Recognition of a Spiroplasma helix-turn-helix regulator by a nanobody

The target was a helix-turn-helix transcriptional regulator from Spiroplasma, or possibly one domain of it.

Target sequence: MINIINREFENKDLQRKDFLVAFGRRMKQLRHQKGKKFSQEKLSEVSGLHRNYISDAERGTRNVSLVAIFKIIHGLDVTIAEFFAEGFE

Starting nanobody sequence: QVQLQESGGGLVQPGGSLRLSCAASGSISNLLLVGWYRQVPGKERELVATIVKDSGTIFADSARGRFTISRGNAKNTVYLQMNNLKPEDTAVYYCWSFQGRGSGGDTWGQGTQVTVSS

Co-folded model of the target and the binder:
Amino acid sequence: MINIINREFENKDLQRKDFLVAFGRRMKQLRHQKGKKFSQEKLSEVSGLHRNYISDAERGTRNVSLVAIFKIIHGLDVTIAEFFAEGFE
Amino acid sequence: QVQLQESGGGLVQPGGSLRLSCAASGSISNLLLVGWYRQVPGKERELVATIVKDSGTIFADSARGRFTISRGNAKNTVYLQMNNLKPEDTAVYYCWSFQGRGSGGDTWGQGTQVTVSS
Repeated sequence: MINIINREFENKDLQRKDFLVAFGRRMKQLRHQKGKKFSQEKLSEVSGLHRNYISDAERGTRNVSLVAIFKIIHGLDVTIAEFFAEGFE
Repeated sequence: QVQLQESGGGLVQPGGSLRLSCAASGSISNLLLVGWYRQVPGKERELVATIVKDSGTIFADSARGRFTISRGNAKNTVYLQMNNLKPEDTAVYYCWSFQGRGSGGDTWGQGTQVTVSS
């Protein structure tokens, strides 16, 4: 699991951009699945990342760090396996 | 909240080795992330290495192959073994952790200076 994430960050061009867009789409999907009250502000609070960081990450416009990836996954209360489950594109 | 204290910094010649220790006030096994950052004056702190709970370790590119991160036999100590040190490794090294529960938050040690110079 973690080796896949490391591999994606070792390749810096097209693969990274595609990953960032897919990551943002998945985090938004999971955030919405937690309910109407689980806002970007709530995810910011539980992940310890600034709200603007969460917003940029969901849009795929920020180079999220590996540390931030794990903070976000943990804040969404899912495992790494669940986050990158079938449907991650 | 865990408290972190680093030790083991110092002056070392290029090509040398140094082992940093981080003592935690409690068990580190339940922390989502525990590891090391470093900071060069005038730059932002950058990740060096971290243990990810139940998932393995992450290294910055500059550290891969030269540094290792490990837990001590006691559940409250983390080590950073730095080999083949270069002048570019000169920085203040911080032990760091992230628990991620409730209000989420990073915890930082006070830092230990590592200087690589002839």

The site was largely helical, bringing together the target's N-terminal residues, the segment from E45 to G48, and residues between L66 and I80. Numbering runs sequentially along each chain and follows no antibody scheme. All structures and binding effects described here were inferred by computation, not observed. Each candidate was made by editing the best nanobody so far, called the reference, and was compared with it. The starting design served as the first reference.

1. V52I+D54G, both in CDR2, was predicted to be deleterious. Binder V52 had packed against target I2 and F70, while D54 had no steady partner. The candidate could not be placed reliably on the target. Isoleucine may have crowded the contact, or glycine may have loosened the loop.

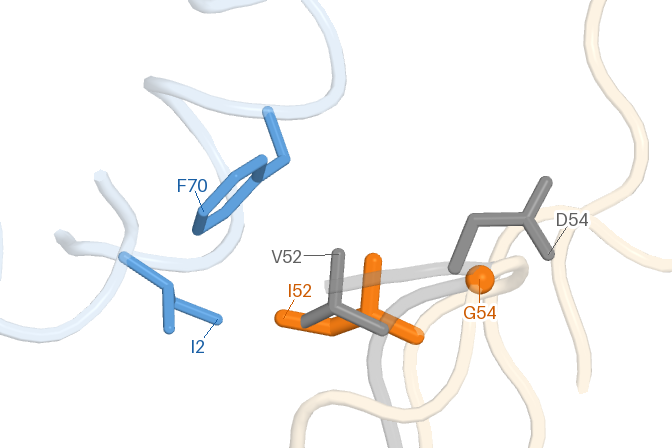
V52I+D54G beside target I2 and F70, with old side chains in gray, new ones in orange and target residues in blue. Throughout, dashed lines are the polar contacts of just the one model drawn; the text counts only contacts that most of the models share.

2. For V52F+S55L+F98E, the predicted effect was deleterious. In the binder, V52 and S55 of CDR2 had both touched target I2, and F98 of CDR3 had rested on target S47 and K71. No dependable binding mode emerged. Although glutamate could in principle pair with the lysine, it gave up the flat surface that a ring offers to lysine's hydrocarbon stem.

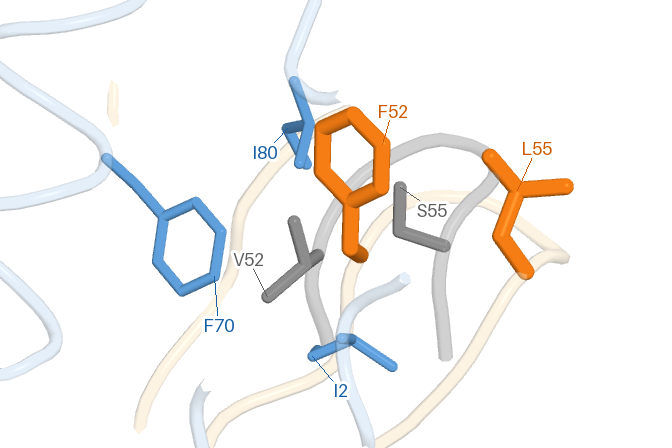
V52F+S55L laid onto the reference pose, near target I2, F70 and I80.

3. V52M+F98Q+Q99H was also predicted to be deleterious, and its position on the target was uncertain. The edits lengthened the CDR2 side chain facing target I2 and F70, removed the CDR3 ring beside target K71, and altered a residue that only grazed target H74. Every enlargement of binder V52 had fared poorly, though always alongside other edits.

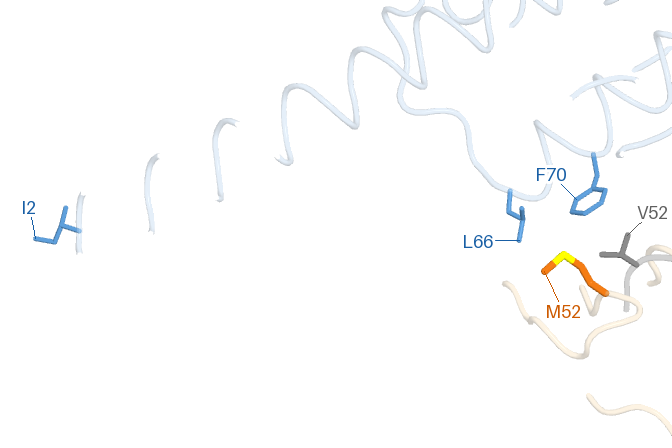
V52M beside target I2, L66 and F70.

4. The CDR3 pair F98E+D106E had a deleterious predicted effect. Binder F98 had packed on target K71 while D106 formed a salt bridge with it. With glutamate at both positions, no convincing complex was modelled. Extra negative charge seemed a poor substitute for the ring, although lengthening the existing acid could also have disturbed the bridge.

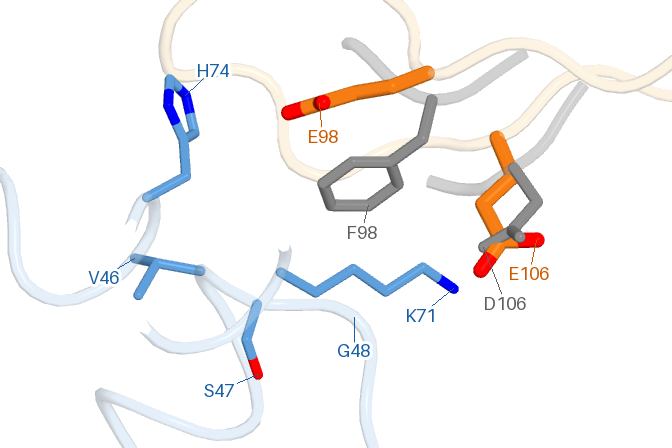
F98E+D106E laid onto the reference pose, near target S47, K71 and H74.

5. L32W+I58Q+R101T, spanning all three CDRs, was predicted to be deleterious. Binder L32 had packed on target H74, which R101 only brushed, and I58 had lain against target I2, L66 and F70. The new arrangement was unresolved. A polar amide on that hydrophobic patch was a plausible liability, as was the bulk of tryptophan at binder position 32.

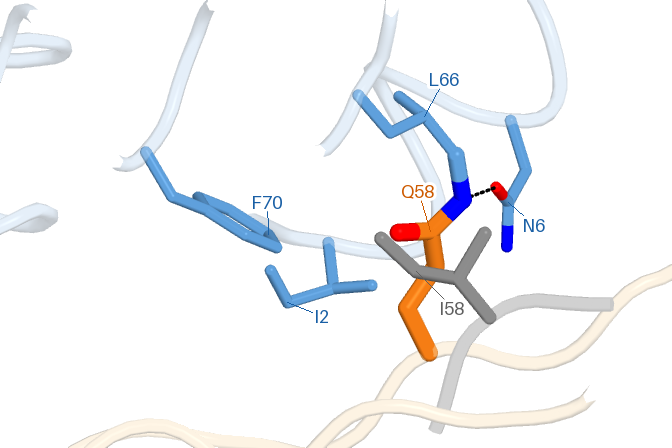
I58Q beside target I2, N6, L66 and F70.

6. The prediction for F98Y+G100Y in CDR3 was deleterious. Tyrosine preserved a ring at the position facing target S47 and K71, but binder G100, in slight contact with target V46 and H74, acquired a large side chain. No reliable pose resulted. The loop may have needed glycine's small size or flexibility, though the hydroxyl added at position 98 could not be excluded as a cause.

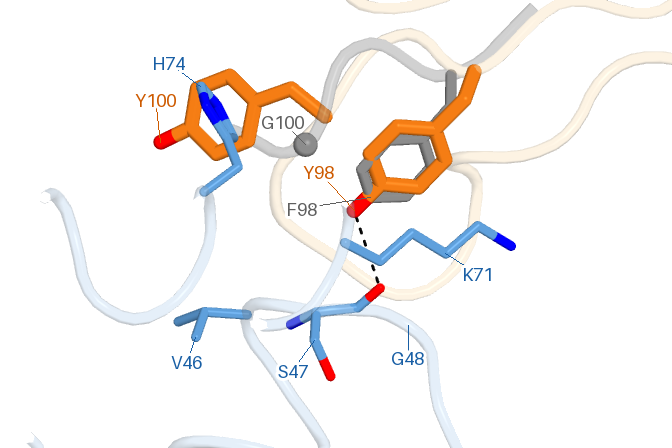
F98Y+G100Y beside target V46, S47, K71 and H74.

7. L32Y+F98W was predicted to be strongly beneficial and became the reference. In CDR1, leucine had reached only target H74, whereas tyrosine packed on F70 as well. In CDR3, tryptophan kept the contacts with target S47 and K71 and extended to H74. Binder framework residue L47 also gained contact with target L66. The larger rings appeared to cover the helix more fully, both meeting its histidine, but their separate contributions were unknown.

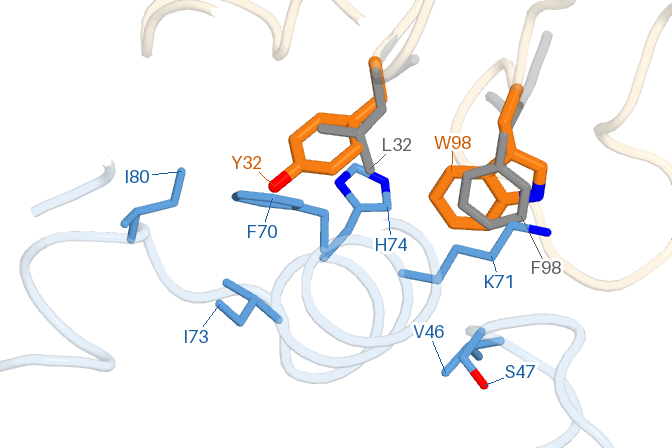
L32Y+F98W beside target S47, F70, K71 and H74.

8. L33R+S55E+S103D was predicted to be strongly deleterious, leaving no trustworthy placement. Binder L33, in CDR1, had packed on target F70. S55 had lightly touched target I2 and I80, and S103, in CDR3, had skirted target E45 and G48. The edits thus brought charges toward nonpolar surfaces and an acid toward another acid, either of which could have been costly.

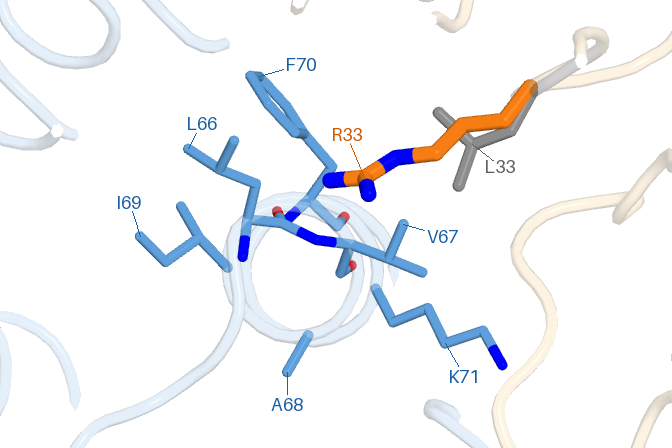
L33R laid onto the reference pose, near target L66, V67, F70 and K71.

9. With T57N+W98L+G102W, the prediction was strongly deleterious. Binder T57 had made only glancing contact with target I2 and N6, as had G102 with target E45, V46 and G48. The clearest sacrifice was W98, whose broad ring had spanned target S47, K71 and H74. The complex became ill defined, and a tryptophan elsewhere in CDR3 evidently did not compensate.

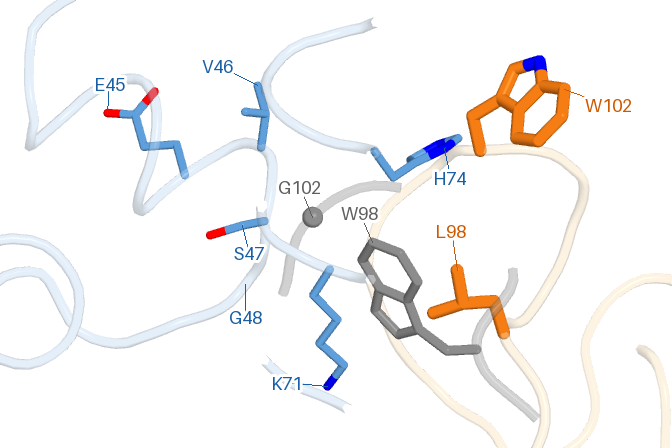
W98L+G102W laid onto the reference pose, near target E45, V46, S47, K71 and H74.

10. S55F+I58V+R101K was predicted to be beneficial and was carried forward. Where serine had scarcely reached target I2 and I80, binder F55 packed on M1, I2, F70 and I80. The shorter V58 kept target F70 but gave up I2 and L66, binder V52 also lost I2, and K101 remained peripheral. The new ring probably took over coverage of the hydrophobic patch, although its effect was not isolated.

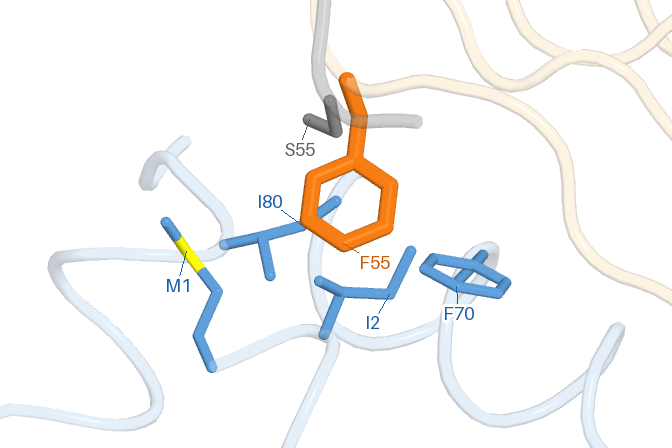
S55F beside target M1, I2, F70 and I80.

11. The CDR3 edits W96N+W98Q+D106Q had a strongly deleterious predicted effect. They replaced the binder's ring on target V67, its ring across target S47, K71 and H74, and its salt bridge to K71. No credible pose remained. Neutral amides can form hydrogen bonds, but they supply neither a broad packing surface nor a countercharge.

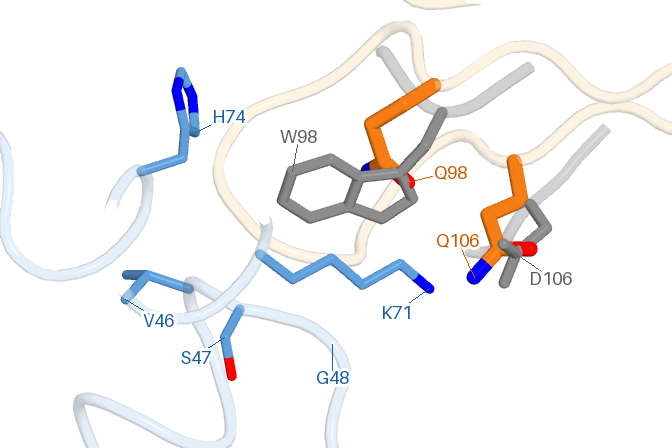
W98Q+D106Q laid onto the reference pose, near target S47, K71 and H74.

12. Y32K+L33I+D106A was predicted to be strongly deleterious. Binder Y32 and L33 had both packed on target F70, with Y32 also meeting H74, and D106 had paired with target K71. The candidate's orientation was indeterminate. It had lost a ring and an acid while gaining a positive charge near an already basic part of the target, and any of these could have mattered.

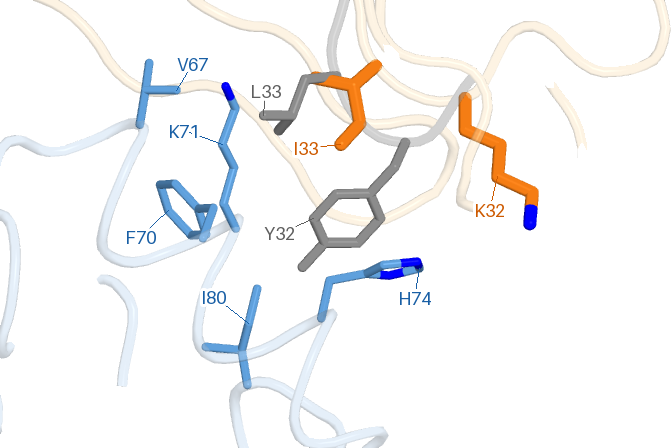
Y32K+L33I laid onto the reference pose, near target F70, K71 and H74.

13. A strongly deleterious effect was predicted for Y32T+F55L+G100L. The binder lost both aromatic residues that contacted target F70, and a leucine replaced the glycine lying close to target V46 and H74. The model gave no clear interface. Leucine kept position 55 hydrophobic, but may have been unable to span target M1, I2 and I80 as phenylalanine had.

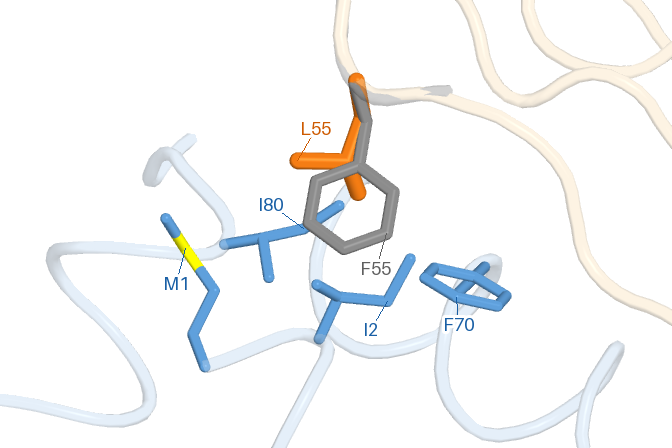
F55L laid onto the reference pose, near target M1, I2, F70 and I80.

14. Y32V+L33R, confined to CDR1, was predicted to be strongly deleterious, again without a settled pose. Both original residues had packed on target F70. Valine offered much less reach than tyrosine, and arginine brought a charge to a nonpolar contact. L33R had also appeared in candidate 8, which cast suspicion on it without establishing its individual cost.

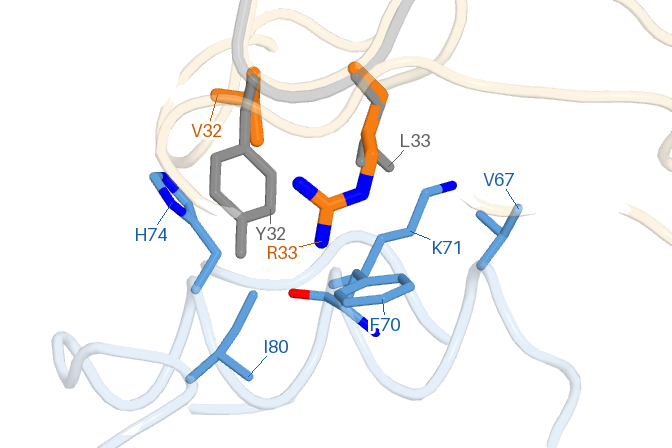
Y32V+L33R laid onto the reference pose, near target V67, F70, K71 and H74.

15. For Y32N+L33H+K101L, the predicted outcome was strongly deleterious. Polar side chains replaced the CDR1 pair on target F70, while the CDR3 edit affected only faint contacts with target V46 and H74. The binder could not be positioned with confidence. Loss of hydrophobic packing in CDR1 was the likelier explanation.

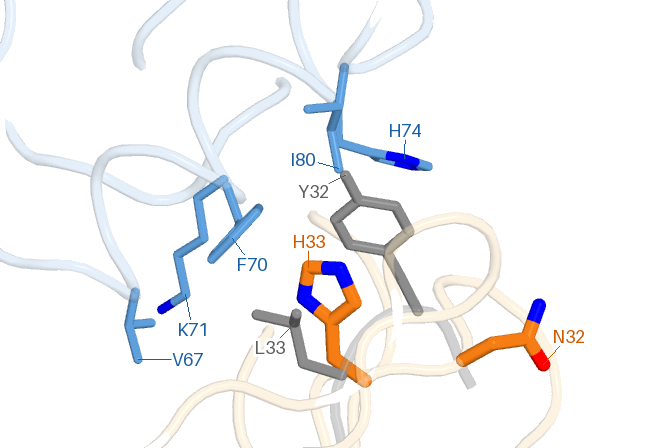
Y32N+L33H laid onto the reference pose, near target F70, K71 and H74.

16. Y32L+W98F, which reversed the edits of candidate 7, was predicted to be strongly deleterious. Binder L32 kept target H74 but lost F70, while F98 kept target S47 and K71 but lost H74. Framework R64 also ceased to pack on target E10. The larger rings therefore still mattered as a pair, even with binder F55 present.

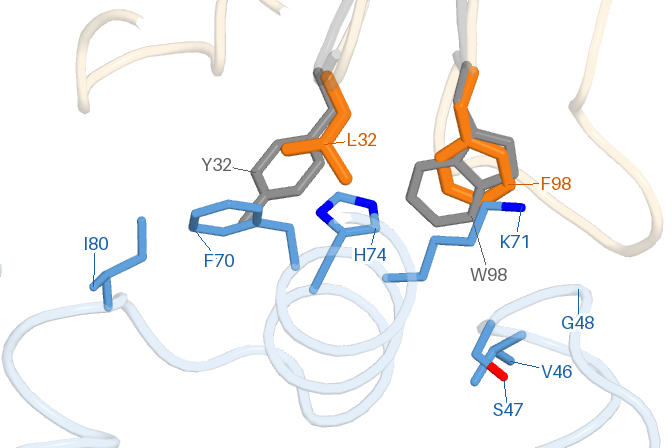
Y32L+W98F beside target S47, F70, K71 and H74.

17. V34I+K101A was predicted to be beneficial and became the reference. In CDR3, alanine packed on target V46, which lysine had only grazed. Position 34, in CDR1, had no steady target contact before or after, yet nearby binder Y32 gained a hydrogen bond to the backbone of target F70. A smaller residue may have let CDR3 settle closer, or isoleucine may have adjusted CDR1 from within.

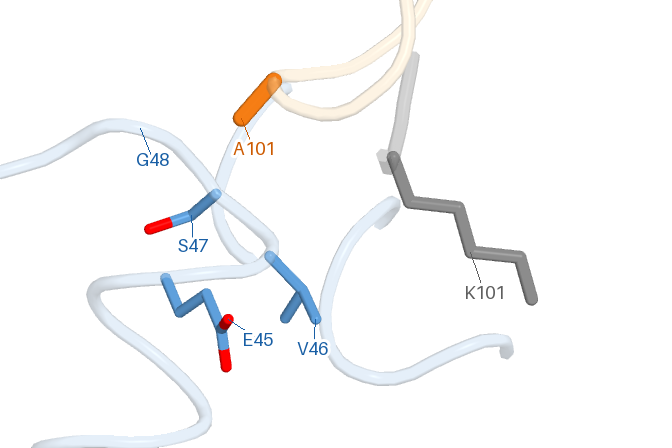
K101A beside target E45, V46, S47 and G48, with the old binder laid onto the new pose.

18. Y32L+G100A was predicted to be strongly deleterious. Leucine retained contact with target H74 but lost both the packing on F70 and the hydrogen bond to its backbone. Binder position 100 stayed in marginal contact with target H74, and framework R64 again lost its packing on target E10. Because binder W98 was retained, the result pointed to the importance of Y32, although a cost from replacing glycine remained possible.

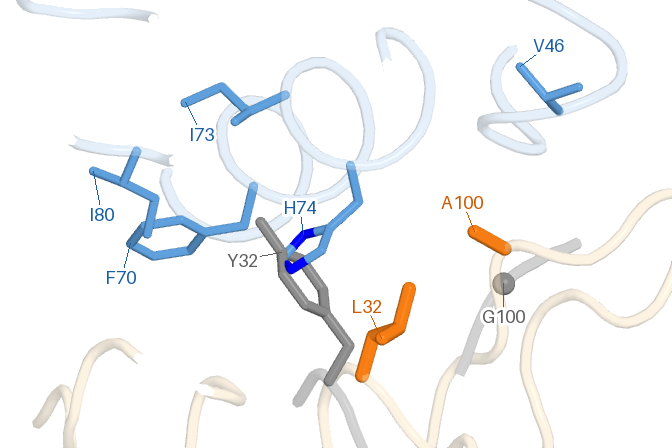
Y32L+G100A beside target V46, F70, I73 and H74.

Candidate 17 was the best design overall. It carried L32Y, V34I, S55F, I58V, F98W and R101A relative to the start, was predicted to be far better, and had a confidently modelled interface.

Final nanobody sequence: QVQLQESGGGLVQPGGSLRLSCAASGSISNLYLIGWYRQVPGKERELVATIVKDFGTVFADSARGRFTISRGNAKNTVYLQMNNLKPEDTAVYYCWSWQGAGSGGDTWGQGTQVTVSS

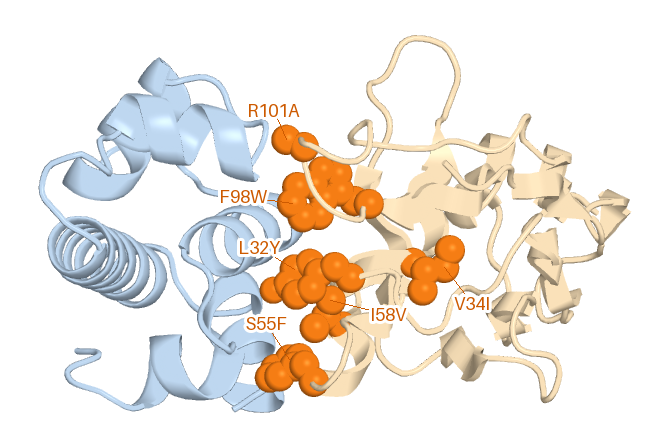
The whole final complex, with the target in pale blue, the binder in pale orange and side chains that differ from the start as orange spheres.

The predictions favored a binder that surrounded target F70 with aromatic and aliphatic side chains. Tyrosine at binder position 32 packed on target F70 and H74 and supplied a backbone hydrogen bond, while phenylalanine at 55 extended across target M1, I2, I5 and I80. Binder L33, V52 and V58 completed the packing around F70. Target K71 was best served by tryptophan at binder position 98, which also reached target S47 and H74, together with aspartate at 106. Binder Y37, L47 and W96 covered target V67, binder R64 formed a salt bridge with target E10, and a small alanine at 101 fitted against target V46.

The predictions disfavored candidates that put charged or polar residues against the hydrophobic patch, replaced the favored rings at binder positions 32, 55 or 98, enlarged V52, removed the acid at 106, or added side chains to the CDR3 glycines at 100 and 102. Since every candidate combined edits, these preferences were better supported as a pattern than as rules for any single position.